# Reading a minibinder's interface with NhaR

Target, the transcriptional activator protein NhaR: MSMSHINYNHLYYFWHVYKEGSVVGAAEALYLTPQTITGQIRALEERLQGKLFKRKGRGLEPSELGELVYRYADKMFTLSQEMLDIVNYRKESNLLFDVGVADALSKRLVSSVLNAAVVEGEPIHLRCFESTHEMLLEQLSQHKLDMIISDCPIDSTQQEGLFSVRIGECGVSFWCTNPPPEKPFPACLEERRLLIPGRRSMLGRKLLNWFNSQGLNVEILGEFDDAALMKAFGAMHNAIFVAPTLYAYDFYADKTVVEIGRVENVMEEYHAIFAERMIQHPAVQRICNTDYSALFSPAVR

Starting minibinder, 83 residues: GKMSIRQLIILLEFLFGFMPRLERKMKELEREHKERLKEPDKIGLSPEMLNFVFNMFMELFQEMLDAVEELKEEVIEEIEEKQ

Computed backbone of the complex, before any changes:
Amino acid sequence: MSMSHINYNHLYYFWHVYKEGSVVGAAEALYLTPQTITGQIRALEERLQGKLFKRKGRGLEPSELGELVYRYADKMFTLSQEMLDIVNYRKESNLLFDVGVADALSKRLVSSVLNAAVVEGEPIHLRCFESTHEMLLEQLSQHKLDMIISDCPIDSTQQEGLFSVRIGECGVSFWCTNPPPEKPFPACLEERRLLIPGRRSMLGRKLLNWFNSQGLNVEILGEFDDAALMKAFGAMHNAIFVAPTLYAYDFYADKTVVEIGRVENVMEEYHAIFAERMIQHPAVQRICNTDYSALFSPAVR
Amino acid sequence: GKMSIRQLIILLEFLFGFMPRLERKMKELEREHKERLKEPDKIGLSPEMLNFVFNMFMELFQEMLDAVEELKEEVIEEIEEKQ
């Protein structure tokens, strides 16, 4: 088999089809026709003397050759894109910055972290996407995201090539609508039903353990992943609702909400997660070098 | 006009950091290739196909490395002209 030069453009279009999962999606992302994309893929397949995709229902599934070629192409184009981003940044081009945010994180936390990426007079084009931690990690590994902001750590043994910077940590607070229970905290927690984060979450499990450690016999009305829904439902049912303390910034727009207690040793950690290619990206550097400590100490109301 | 000396210095620092990262990725891919050759049945591709794809990509990576080195030299020269 003679050595033949691979066409960089054919490979680039293959890389996009793989990432988008469809020819139509790649064509839209590249502002090309599906016929053009298909022709480029076919040319690459002729060079390789093998198919890169196989039909799976209405969609495409990579072949064994497609998986191998993608492994190499992805590392090559990821590095190439990083270089182009820096050169284009210096030549007055906008830098795209795609950030995934784990579901139900505080808007104040997310906006504060994203704000660190923005510098007056320097172009940046933010795109922000919400999803589960697991889906965001998948999208990050597929290079559909540049960074994740999450309340879950990464498993370094299973996510090789990813870096994590700790943004900070936050304990939990207990809130209700006025008037508060009469007993002092934490005994007052037995006076009303509680709404807590879901027990499938690390924070929910830590909270249940804390109740046991305090000898508290609490009645849990419900489990909520969404703090805004939890607060709304809690107000309707005169319940105590529990979330990370930084949610004070979200809750205190409602002047009837009061904090009845705060527990620092039941806590949630927050992380910025990104691939090695992003280490030198200016937005990542600014996010990682910002001090967020003031965010995690809201005043008691 | 063209890039300022400050912008050129920033670009040069990036290029110096970029080249070792590119070389490290090439070595990583070489190690992965050698591992694939030890157990080709797990991949479902012949050793000939594995070698063919590997060699094609190493040529492309070398072209990238050469292009980055050339750009680095051009940036250095432009900085020296402005000083």

The site is mostly helical. Target Leu11, Val69, Tyr72, Ala73 and Met76 form a central pocket, with Leu48, Leu65 and Leu68 on one side and Leu79, Met83 and Ile86 on the other. Charged Arg71, Lys75 and Glu82 border this surface, which the binder covers with two helices and their connecting loop.

Every structure and outcome here comes from computation, not from measurements of binding. Each trial mutates the incumbent, the best binder so far.

## The charged border and the central pocket

Trial 1. What does R21M/K25R/E32V do? In helix 1, Arg21 forms a salt bridge with target Glu82 and a hydrogen bond to the Glu276 backbone. Lys25 lies against target Leu79, near Lys75, and pairs with Glu276. Glu32 pairs with target Arg71.

Prediction: The variant scores far below the incumbent. Met21 rests on target Arg277, Arg25 keeps the Glu276 pairing, and Val32 has no lasting contact. Bridges to target Glu82, Arg71 and Lys75 (the last from Glu28) disappear, which may together explain the drop.

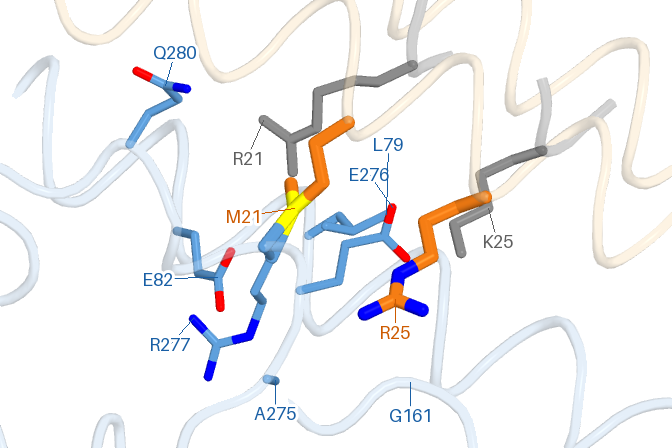
R21M and K25R near target Leu79, Glu82, Glu276 and Arg277, with old side chains gray, new ones orange and target residues blue. Each close-up shows one of several predicted models, with close polar atoms joined by dashes; the discussion ignores those that don't recur across predictions.

Trial 2. How does F18I/F57Q fare? Phe18 in helix 1 covers target Leu79 and Met83, while Phe57 in helix 2 fills the central pocket.

Prediction: The effect is strongly negative, and the binder can no longer be placed reliably. A polar amide is probably a poor substitute for a ring among nonpolar side chains, though Ile18 may contribute.

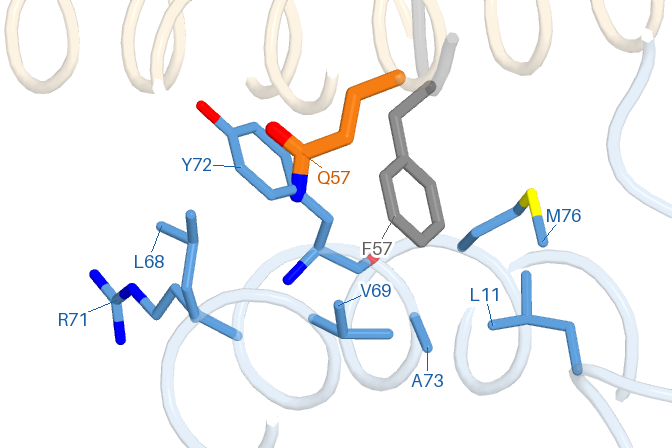
F57Q overlaid on the earlier pose, among target Leu11, Val69, Tyr72, Ala73 and Met76.

Trial 3. What about R21L/E32T/F57Y? The original residues engage target Glu82, Arg71 and the central pocket, respectively.

Prediction: These mutations are expected to hurt badly, leaving no trustworthy pose. Tyrosine's hydroxyl may lack room or a partner in the pocket, but the loss of charged side chains could also be responsible.

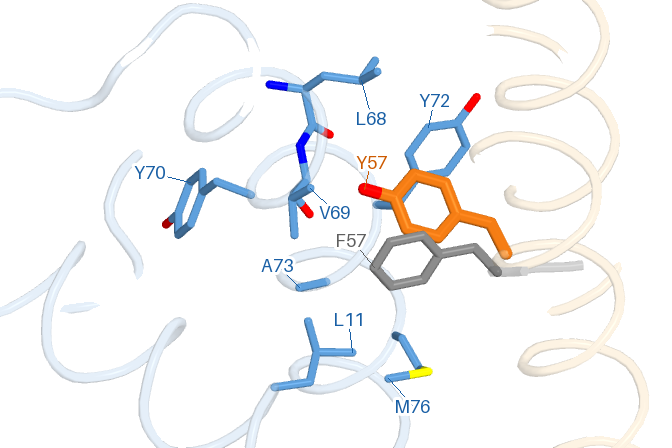
F57Y overlaid on the earlier pose, beside target Leu11, Val69, Tyr72, Ala73 and Met76.

Trial 4. What follows from L15Q/R21K? Leu15 in helix 1 only grazes target Met83, and Arg21 pairs with target Glu82.

Prediction: The pair appears harmless, scoring about level with the incumbent, and is not kept. The pose shifts and Gln15 makes no regular contact, but Lys21 retains the Glu82 bridge and leans on target Leu79. Positive charge may matter more here than arginine's particular shape.

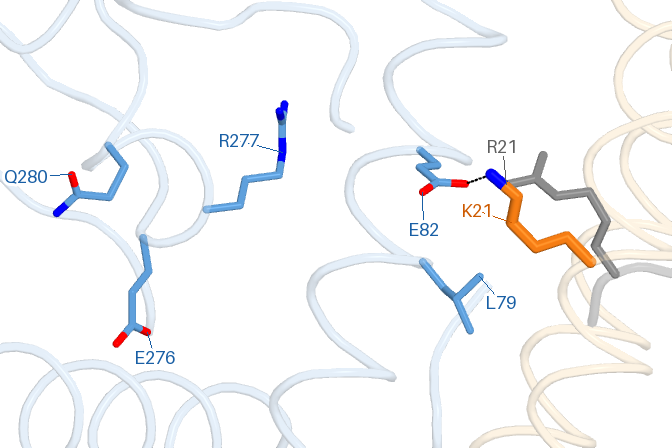
R21K with target Leu79, Glu82 and Glu276.

Trial 5. How does R21L/E32L/M49N compare? Arg21 and Glu32 pair with target Glu82 and Arg71, and Met49 in helix 2 sits on target Leu65.

Prediction: It falls far below the incumbent, with no dependable placement. Leucines cannot form salt bridges, and asparagine is short and polar for a leucine neighbor. Any of these changes could be at fault.

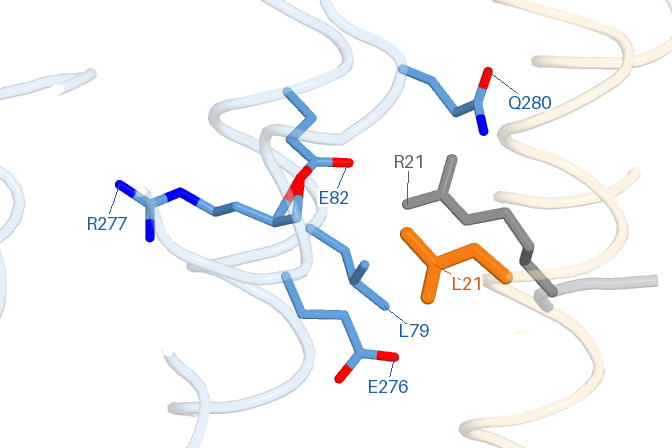
R21L near target Leu79, Glu82 and Glu276.

## Helix 2 and the connecting loop

Trial 6. What does E28Q/M58V/M64F bring? Glu28 in helix 1 pairs with target Lys75. In helix 2, Met58 brushes target Tyr72, and Met64 rests on target Met76 and Ser80.

Prediction: The set is expected to diminish binding. Gln28 hardly reaches target Lys75, Val58 makes no stable contact, and Phe64 lies on target Leu79, Ser80 and Met83. Both position 64 and Phe57 lose target Met76, so the bulkier ring may disturb the central packing.

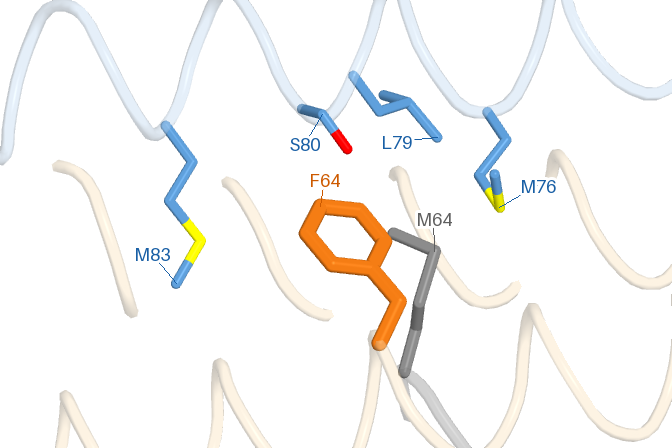
M64F with target Met76, Leu79, Ser80 and Met83.

Trial 7. What happens with I43K/L45F/F61H? In the loop, Ile43 skims target Glu64, and Leu45 lies across target Glu64, Leu65 and Leu68. Phe61 in helix 2 contacts target Lys75 and Met76.

Prediction: The variant scores far below the incumbent. Lys43 meets target Glu64 without a salt bridge, Phe45 keeps leucine's partners, and His61 retains only target Met76. Met49 also leaves target Leu65. A crowded loop or the more polar ring at 61 could be the cause.

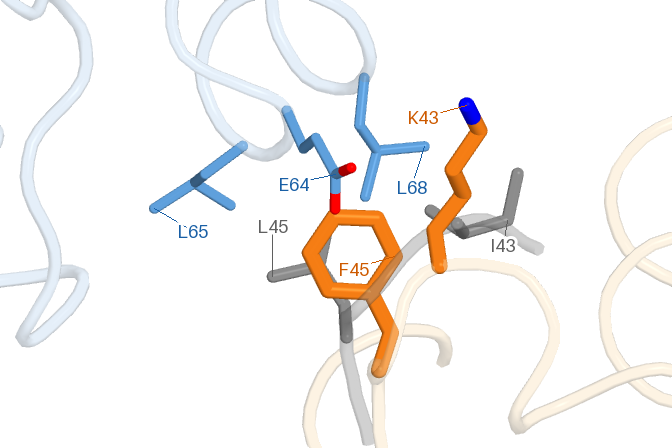
L45F and I43K by target Glu64, Leu65 and Leu68, with the old binder superposed on the new pose.

Trial 8. Where does L29Q/M49Y/F57Y land? Leu29 in helix 1 lies against target Tyr72 and Lys75, Met49 touches target Leu65, and Phe57 occupies the central pocket.

Prediction: The combination is very harmful and yields no convincing pose. This has happened with every replacement of Phe57, suggesting an exacting pocket, although that position never changes alone.

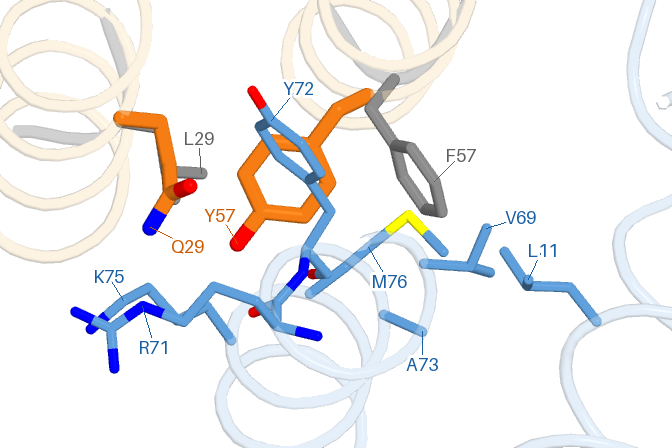
F57Y and L29Q overlaid on the earlier pose, near target Leu11, Val69, Tyr72, Lys75 and Met76.

## Along helix 1

Trial 9. What is the effect of G1S/R6K/L22V? Gly1 at the N-terminus and Arg6 in helix 1 have no regular target partners, while Leu22 just reaches target Leu79.

Prediction: The variant scores above the incumbent and replaces it. Ser1 brushes target Arg90 and Lys91, and Lys6 brushes target Glu122. Val22 and Met64 now both settle against target Leu79, although Glu28 loses its bridge to target Lys75. Snugger packing around Leu79 is plausible, but no mutation can be credited individually.

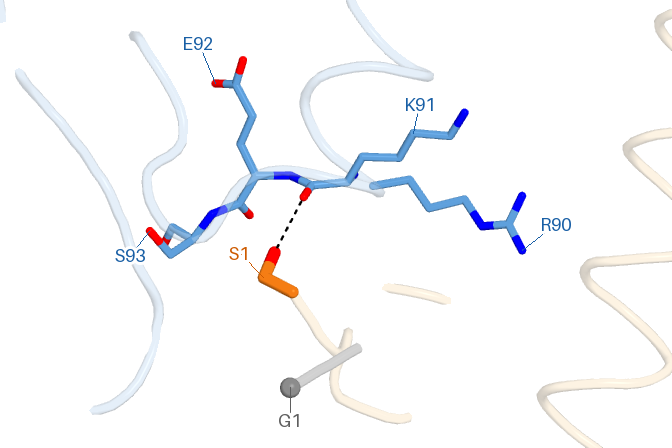
G1S near target Arg90 and Lys91, with the old binder superposed on the new pose.

Trial 10. How does K25E/E63Q fare? Lys25 rests on target Leu79 and Lys75, putting like charges close together. Glu63 in helix 2 has no consistent target contact.

Prediction: The pair is expected to boost binding, and both mutations are carried forward. Glu25 preserves the packing and forms a salt bridge with target Lys75, while Gln63 stays unengaged. Turning repulsion into attraction is the likeliest explanation, though it is not tested separately.

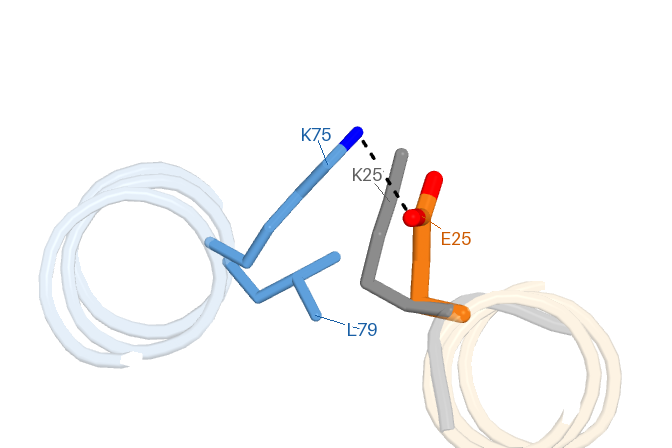
K25E with target Lys75 and Leu79, the old binder superposed on the new pose.

Trial 11. What comes of L11K/F18N? The binder's Leu11 lightly touches target Ile86 and Arg90, and Phe18 covers target Leu79 and Met83.

Prediction: The effect is strongly negative. Lys11 hydrogen-bonds to the backbone of target Tyr89 and Glu92, and Asn18 to that of target Arg277. These polar contacts apparently cannot make up for taking the ring off Leu79 and Met83.

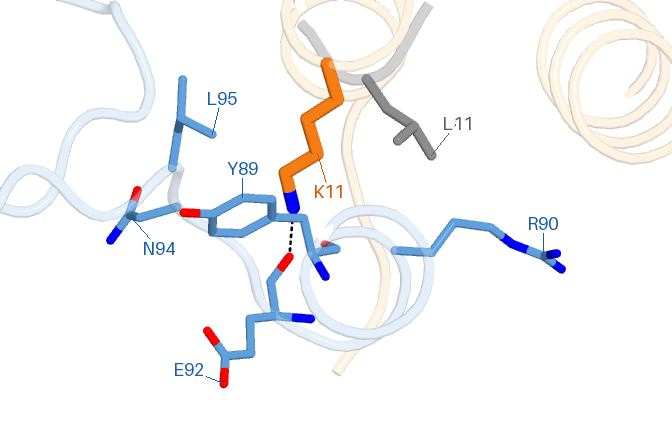
L11K near target Tyr89, Arg90 and Glu92, with the old binder superposed on the new pose.

Trial 12. What about F18I/L29S/M56S? Phe18 lies on target Leu79 and Met83, Leu29 on target Tyr72 and Lys75, and Met56 of helix 2 on target Met3, Ile6 and Leu48.

Prediction: The set is expected to hurt. Ile18 moves to target Glu82 and Ile86. Ser29 still touches target Tyr72 and hydrogen-bonds to Lys75, while Ser56 keeps only target Ile6. All three side chains shrink, so reduced nonpolar coverage is a likely reason.

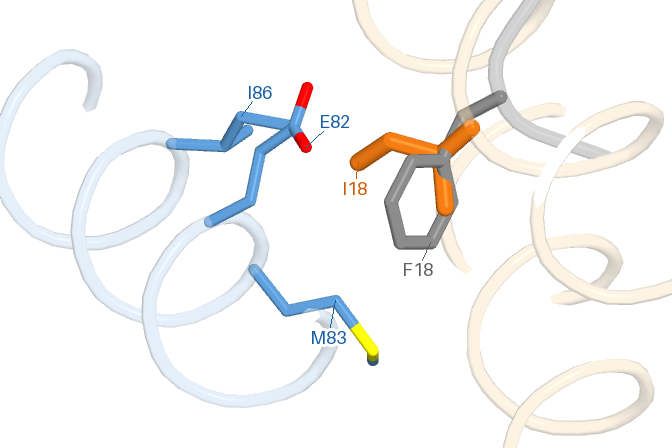
F18I with target Glu82, Met83 and Ile86, the old binder superposed on the new pose.

## Around target Leu68 and Arg71

Trial 13. How does V22M/V53I compare? Val22 contacts target Leu79, and Val53 in helix 2 nestles against target Leu68, Val69 and Tyr72.

Prediction: It scores below the incumbent. Met22 keeps target Leu79 and Ile53 adds target Leu65, but Met64 loses target Met76. The larger side chains may unsettle a close fit, though the contacts give no clear explanation.

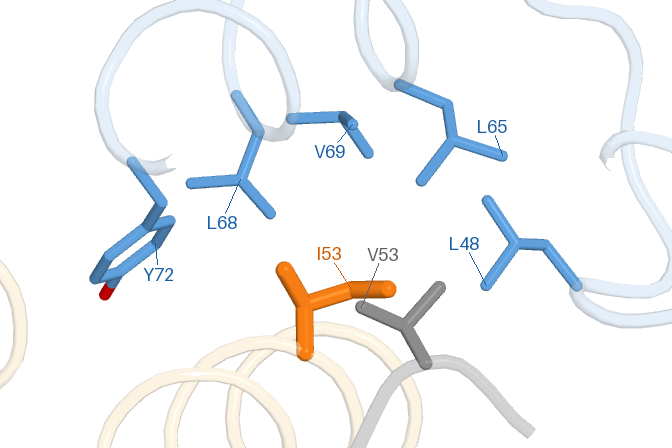
V53I among target Leu48, Leu65, Leu68, Val69 and Tyr72.

Trial 14. What does F18D/V53L do? Phe18 covers target Leu79 and Met83, and Val53 meets target Leu68, Val69 and Tyr72.

Prediction: Binding is expected to diminish sharply. Asp18 gives up the ring's packing and brings negative charge near target Glu82. Leu53 trades target Tyr72 for Leu65, and Phe52 loses target Leu48. Repulsion and poorer packing may both contribute.

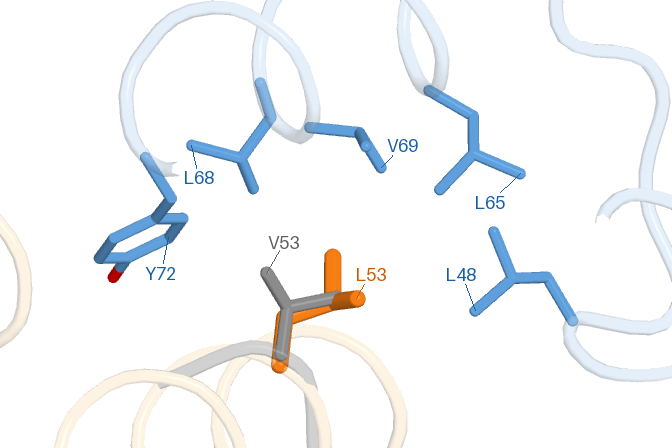
V53L near target Leu65, Leu68, Val69 and Tyr72, with the old binder superposed on the new pose.

Trial 15. What follows from E32Q/N55G? Glu32 pairs with target Arg71, and Asn55 in helix 2 grazes target Met3.

Prediction: The score is essentially unchanged, so the incumbent stays. Neither new residue holds a target contact. The Arg71 bridge therefore seems dispensable, which points toward the other mutations in trials 1, 3 and 5.

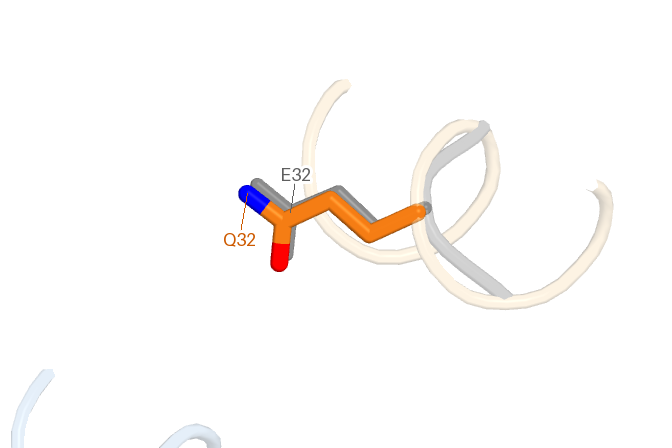
E32Q, with the old binder superposed on the new pose and no target residue close enough to draw.

## What NhaR wants from a binder

The best design carries G1S/R6K/L22V/K25E/E63Q. It scores far above the start and has a confidently modelled interface.

Final sequence: SKMSIKQLIILLEFLFGFMPRVEREMKELEREHKERLKEPDKIGLSPEMLNFVFNMFMELFQQMLDAVEELKEEVIEEIEEKQ

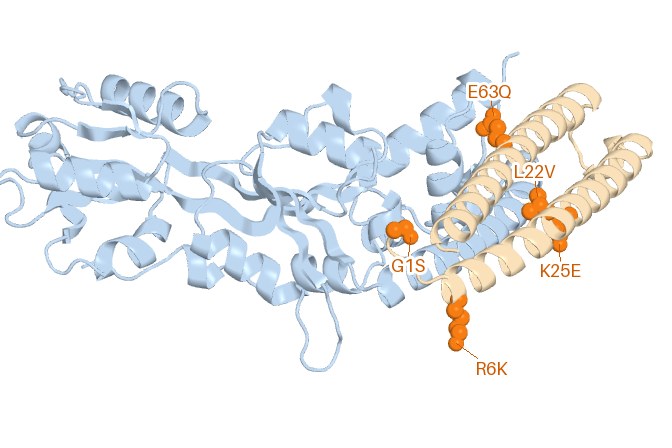
The final complex, with the target pale blue, the binder pale orange and side chains that differ from the start as orange spheres.

The predictions favor a continuous nonpolar face. Binder Phe57 fills the central pocket, Phe18 covers target Leu79 and Met83, and Phe61 and Met64 lie on target Met76. Leu29, Leu45, Met49 and Met56 extend the packing, while compact valines appear to suit positions 22 and 53.

At the border, they favor a positive residue at 21 for target Glu82 and a negative one at 25 for target Lys75. Position 32 can apparently do without its charge.

They argue against polar groups at 57, smaller or charged residues at 18, and extra bulk at 53 or 64. Because every trial combines mutations, these preferences remain inferences, best supported where several variants agree.